Designing a minibinder against methylmalonyl-CoA epimerase

An arginine stands out on this surface of bacterial methylmalonyl-CoA epimerase, our target. It offers a binder both hydrogen bonds and a long side chain to lean against. Our starting minibinder, 93 residues long, meets it with its second and third helices, while the first helix reaches the edge of the site. Every structure we discuss is computed, and every judgment about binding comes from those models, with no measurement behind it.

Here is the target: MPLTARNPNESENEQDASQSGDEKPVLIEIDHVAIAVNDLGEAIDSYRESFGAVVDHREVVDSDGVEEALLKVAESYVQLMAPTRDDSPVAKYLAKKGEGLHHIGYRVADCDEALERLKSLGHKVIDEHPRPGSRGTTVAFVHPKAIHGTLIELVQE

And here is the starting binder: HRRRNERRFRRLFRRIEEIEELIEELERRIERNGGDEDDVMFFIWFSMVLMSMRRALERLERRDERGEDVDDLDNLEDNLESTMELIEEQARS

A model of the two together, with the target as the first chain:
Amino acid sequence: MPLTARNPNESENEQDASQSGDEKPVLIEIDHVAIAVNDLGEAIDSYRESFGAVVDHREVVDSDGVEEALLKVAESYVQLMAPTRDDSPVAKYLAKKGEGLHHIGYRVADCDEALERLKSLGHKVIDEHPRPGSRGTTVAFVHPKAIHGTLIELVQE
Amino acid sequence: HRRRNERRFRRLFRRIEEIEELIEELERRIERNGGDEDDVMFFIWFSMVLMSMRRALERLERRDERGEDVDDLDNLEDNLESTMELIEEQARS
Repeated sequence: MPLTARNPNESENEQDASQSGDEKPVLIEIDHVAIAVNDLGEAIDSYRESFGAVVDHREVVDSDGVEEALLKVAESYVQLMAPTRDDSPVAKYLAKKGEGLHHIGYRVADCDEALERLKSLGHKVIDEHPRPGSRGTTVAFVHPKAIHGTLIELVQE
Repeated sequence: HRRRNERRFRRLFRRIEEIEELIEELERRIERNGGDEDDVMFFIWFSMVLMSMRRALERLERRDERGEDVDDLDNLEDNLESTMELIEEQARS
């Protein structure tokens, strides 16, 4: 089912733009939602029991003191992140905010173009240039002040 | 060609460590002085982003070890310095 065609929720402005040499949407999918949790095993069990979600990928990153699990939801992921050490950035997040939403990953067709568009609109970015991400992706973080207080990761496959 | 990049990778990993230490110092200063929790939150987010940058540097290092092109090192170094500037700006606010 092609989600980008004939979306009835498109605004009247998009219809006008389609007649004048259209621009494509920058965001094409939600890639992932990253959630900080205290205990990865408990969180995995909770998601399985509550939603039937299953682990697609699980990884320990010793250098960062983090363990992560990707739970596949259609073409997107819930990324659960738990600390393996007290000095992990995830442990610091938990100490200040408790469990909850950390950042959102948005899938884009071209990370360079998305970043340049944000800069041309006067938005702050964190990564001035895209860089290698996991699983062969290219990524860049956008400053939370640019997008209403949400830390955003752009993801190009 | 691998020796050509080895010192550069060591320098960049060391730079990441320096920025991590600065973030920790700034977090401690804010906590001591009763600072705004929103300011602390930005530094915690910067810690996570810096962690992601370290992973990117590790990926580039592995590509270099395989003899693959790592022309993107200039871009990653720019990202690190821009992040440092953002951290300093946040500390002033």

Each design puts a mutation into the template, meaning the best binder so far.

1. W45→L, in helix 2, is predicted to bind worse than the starting binder. The tryptophan lies against the target's H102, P144 and L151. Leucine keeps H102 and L151 but trades P144 for Y93, which suggests that the broad ring fills this space better. We keep W45.

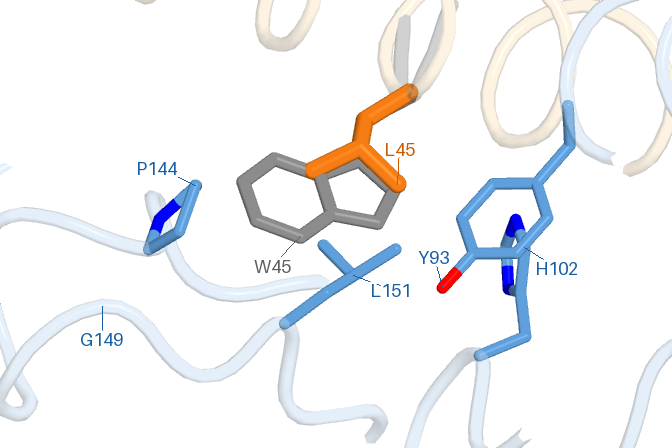
W45→L beside target Y93, H102, P144 and L151, with the old side chain gray, the new one orange and target residues blue. Here and below, any dashes link polar atoms that lie close in one sampled model; the text follows the consensus of the predictions, so the two can differ.

2. A56→S, in helix 2, is expected to enhance affinity. Alanine simply rests against target R131 and P132. Serine preserves that fit and adds hydrogen bonds to R131 and the backbone of P132. The likely benefit is a hydroxyl that satisfies nearby polar groups while adding little bulk. This design becomes the template.

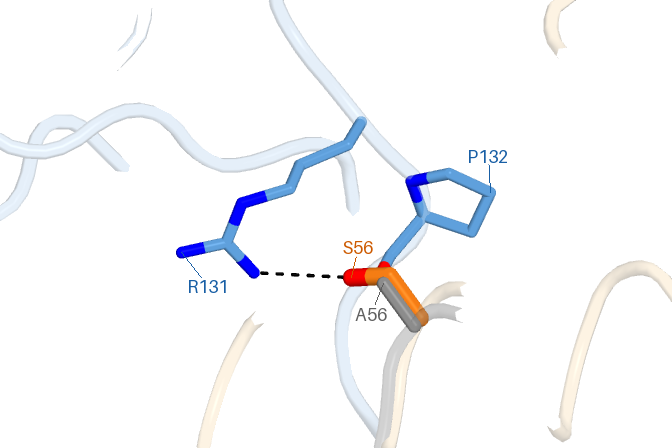
A56→S beside target R131 and P132.

3. N79→H, in helix 3, scores far below the template. The asparagine hydrogen-bonds to target D127 and to the backbone of E128 and H129, whereas histidine merely touches D127. The neighboring binder residue D78 also loses its hydrogen bond to H129. The ring apparently cannot reproduce the geometry that this loop needs from the compact amide, so N79 stays.

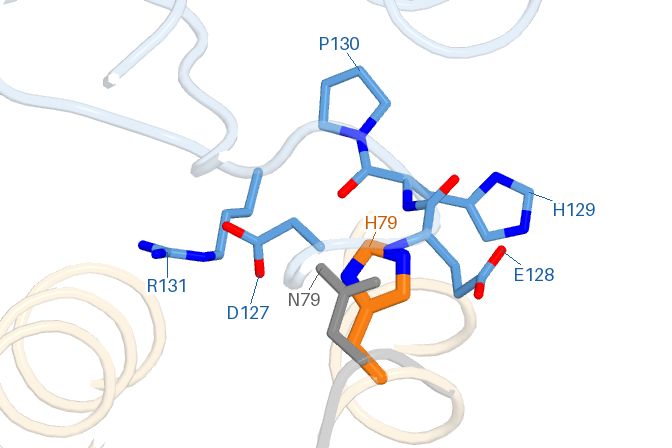
N79→H with target D127, E128 and H129.

4. N75→H, a turn earlier in helix 3, leaves predicted affinity essentially unchanged. Both side chains sit against target H129, and this simple contact seems less demanding than a hydrogen-bond network. With nothing gained, we keep N75.

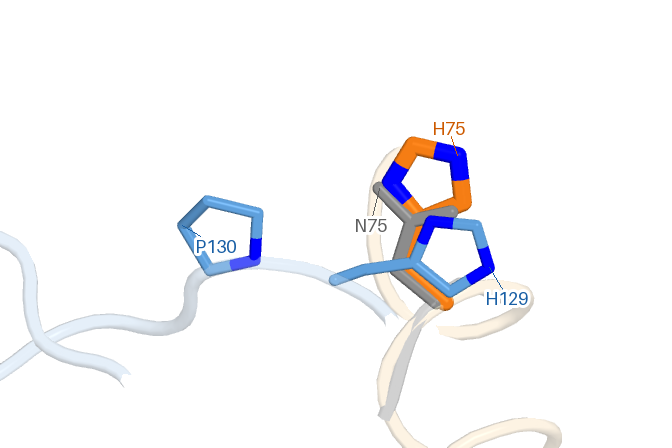
N75→H near target H129 and P130.

5. E27→R, in helix 1, is computed to be neutral. Glutamate forms a salt bridge with target K92, while arginine only grazes that lysine. Since even reversing the charge is tolerated, the pair probably contributes little. The template retains E27.

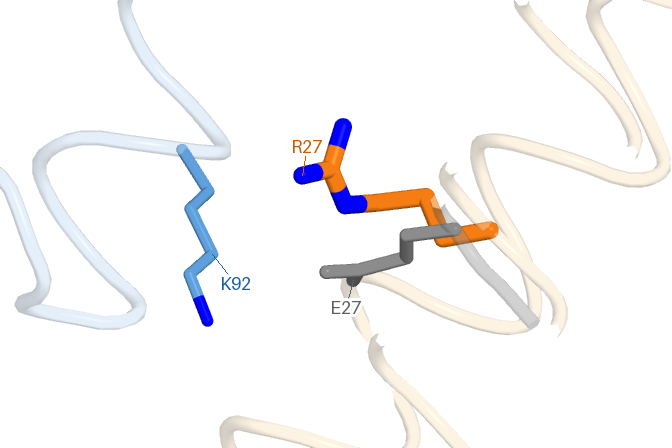
E27→R opposite target K92.

6. R59→K, in helix 2, scores about level with the template. Lysine still lies along target P132 and G133, but gives up arginine's contact with S134 and its hydrogen bond to the G133 backbone. Those interactions appear dispensable, although the swap brings no advantage and R59 remains.

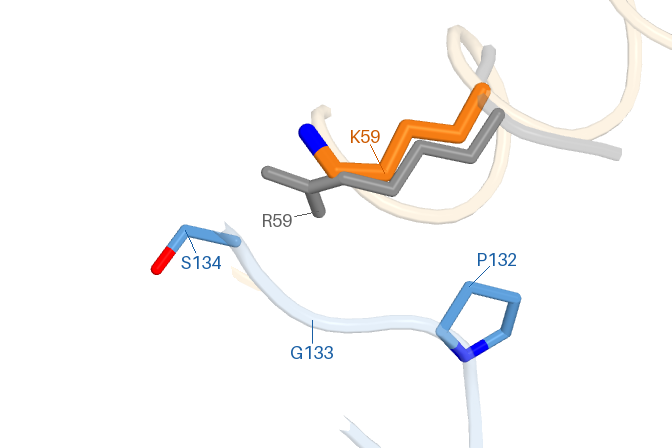
R59→K along target P132, G133 and S134.

7. For I44→M, in helix 2, the predicted effect is negligible. Isoleucine contacts target K92, Y93 and K96; methionine shifts to Y93, K96 and K97. Either nonpolar side chain plausibly suits a surface made of a tyrosine ring and lysine stems. We stay with I44.

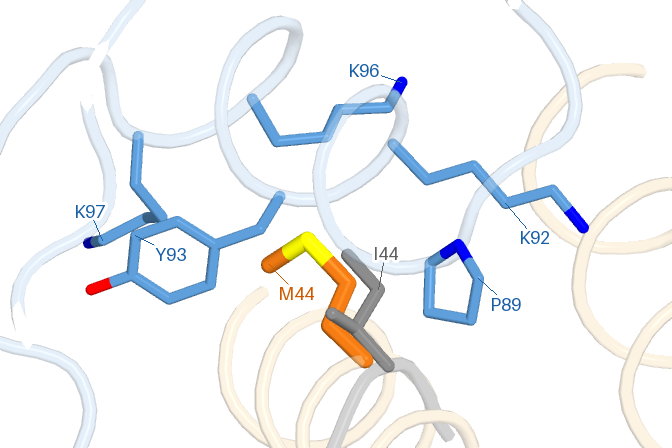
I44→M among target K92, Y93, K96 and K97.

8. L76→Q, in helix 3, is predicted to bind about as well as the template. Leucine leans on target R131, while glutamine only brushes it and P130. Elsewhere, binder S82 gains a hydrogen bond to target E128, which may offset the looser fit. The mutation is not carried forward.

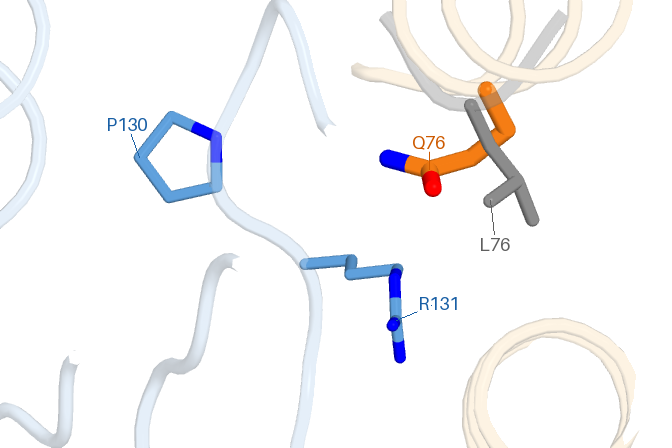
L76→Q near target P130 and R131.

9. L86→Y, in helix 3, is expected to reduce affinity. Leucine nestles against target I126 and H143. Tyrosine reaches K124 and hydrogen-bonds to H143, but leaves I126, and binder D78 loses its hydrogen bond to target H129. The new polar interaction seems a poor exchange for the nonpolar fit, and we keep L86.

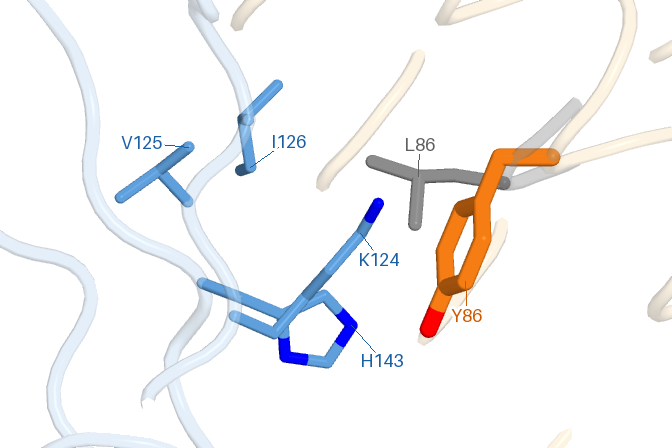
L86→Y with target K124, I126 and H143.

10. S47→E, in helix 2, makes little difference to computed affinity. Glutamate maintains serine's contact with target P89 and adds a salt bridge to K92. Meanwhile, binder I44 parts from target K96, and binder M51 from target V66. Gains and losses may cancel, or an exposed charge pair may simply be worth little. S47 stays.

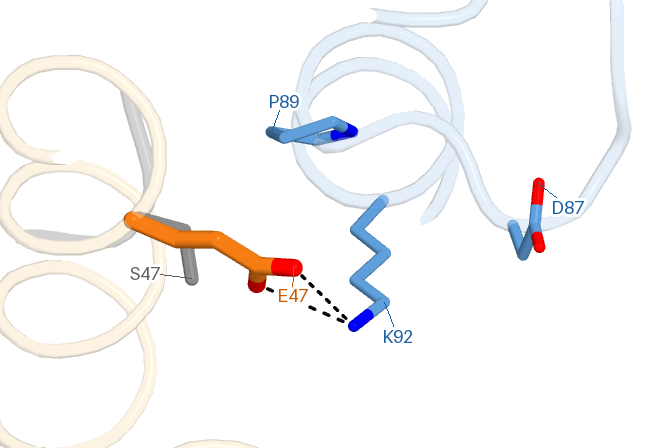
S47→E beside target D87, P89 and K92.

11. L86→V, in helix 3, is computed to be unfavorable. Where leucine reaches target I126 and H143, the shorter valine makes no consistent contact. Both tyrosine and valine give up I126, so we can infer that leucine has the length and shape to cover this patch. The template keeps it.

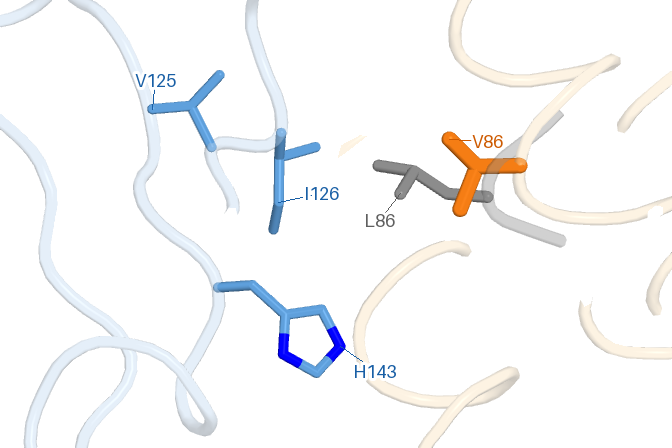
L86→V with target V125, I126 and H143.

12. For M48→F, in helix 2, the predicted effect is positive. Methionine occupies a pocket lined by target M81, P89, V90 and H102. Phenylalanine retains all of these and also reaches H103 and F141. Its larger, stiffer side chain probably fills the pocket more completely. This design, carrying F48 together with S56, becomes the template.

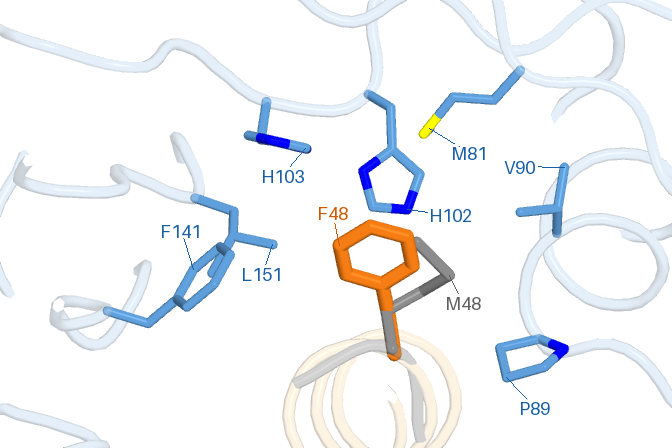
M48→F among target M81, P89, V90, H102, H103 and F141.

13. S52→T, in helix 2, scores on a par with the new template. Threonine preserves serine's hydrogen bonding with target R131 and adds a contact with F141. There seems to be room for the extra methyl group but little reward for it, so we keep S52.

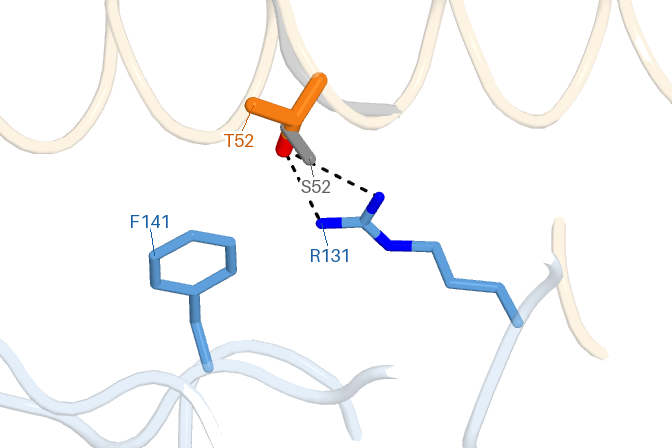
S52→T beside target R131 and F141.

14. S82→N, in helix 3, is expected to leave affinity much as it is. Like serine, asparagine touches target E128, and it adds hydrogen bonds to the backbone of V125 and I126. Binder N79, however, loses some contact with target H129. New hydrogen bonds may do little more than replace those made with water. S82 remains.

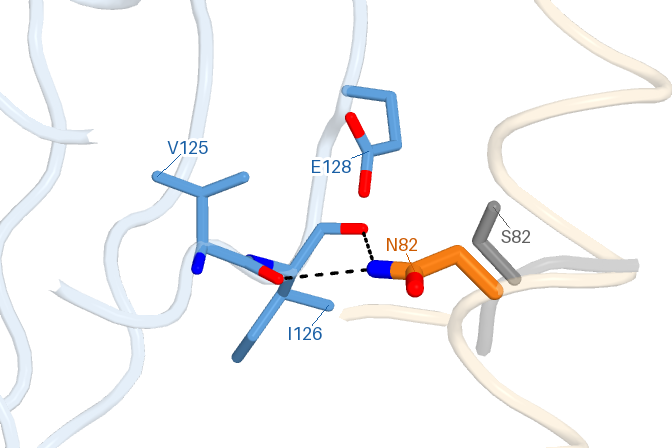
S82→N along target V125, I126 and E128.

15. F42→T, in helix 2, has no clear predicted effect. Phenylalanine covers target H143, P144 and K145, while threonine scarcely reaches H143. Binder R55 also loses its salt bridge to target E68. The contacts do not explain why these losses cost so little. The template keeps F42.

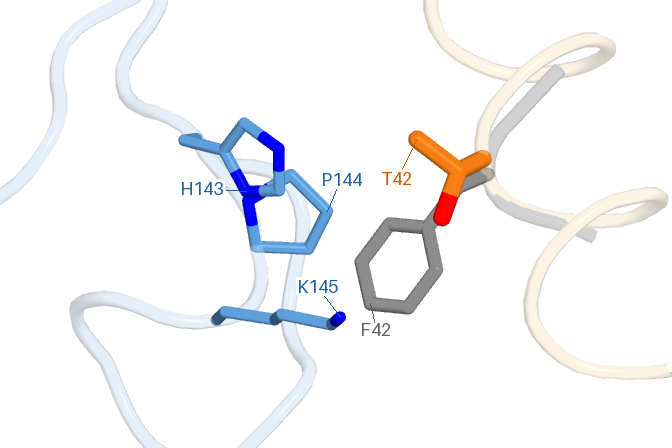
F42→T near target H143, P144 and K145.

16. E89→Y, in helix 3, is predicted to bind neither better nor worse. The salt bridge to target K124 gives way to a glancing contact, again suggesting that a charge pair at the rim matters little. We leave E89 in place.

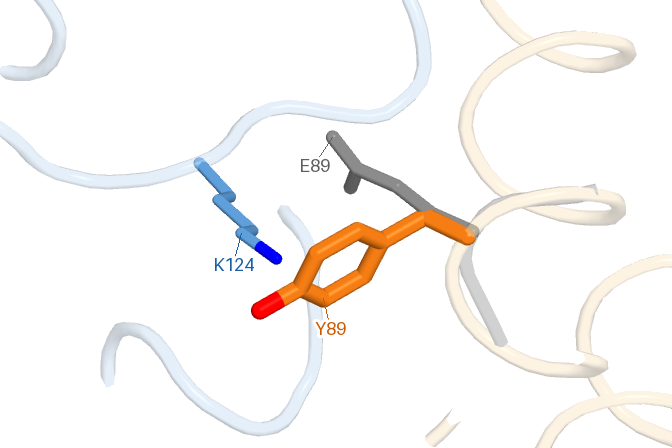
E89→Y opposite target K124.

The best design overall is therefore A56→S + M48→F. It is predicted to bind far better than the starting binder, and its interface is modelled with confidence.

Here is its sequence: HRRRNERRFRRLFRRIEEIEELIEELERRIERNGGDEDDVMFFIWFSFVLMSMRRSLERLERRDERGEDVDDLDNLEDNLESTMELIEEQARS

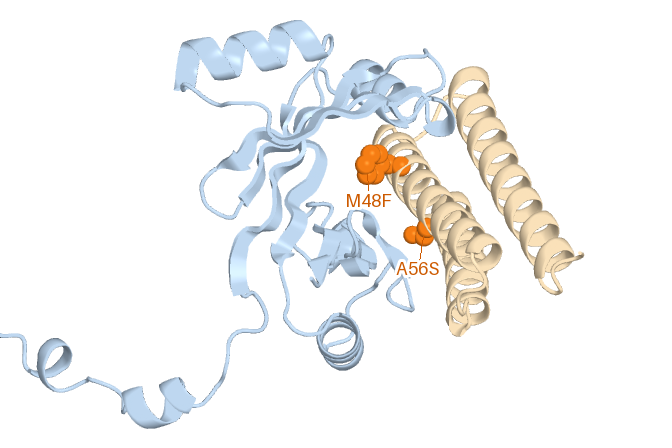
The final complex, with the target pale blue, the binder pale orange and the side chains of A56→S + M48→F as orange spheres.

So what does this target want from a binder? The predictions favor large aromatic side chains on helix 2, with phenylalanine at 48 reaching target H103 and F141, and tryptophan at 45 against target P144 and L151. Around target R131 they favor small hydroxyl-bearing residues: serine at 56, and either serine or threonine at 52. On helix 3 they favor asparagine at 79, hydrogen-bonded to the target's D127–H129 loop, and leucine at 86, covering target I126 and H143.

The mutations to avoid, according to the models, are leucine at 45, tyrosine or valine at 86 and, above all, histidine at 79. Binder positions 42, 44, 59, 75, 76 and 82 tolerate the single replacements tried, and adding or removing a salt bridge to target K92 or K124 barely moves predicted affinity.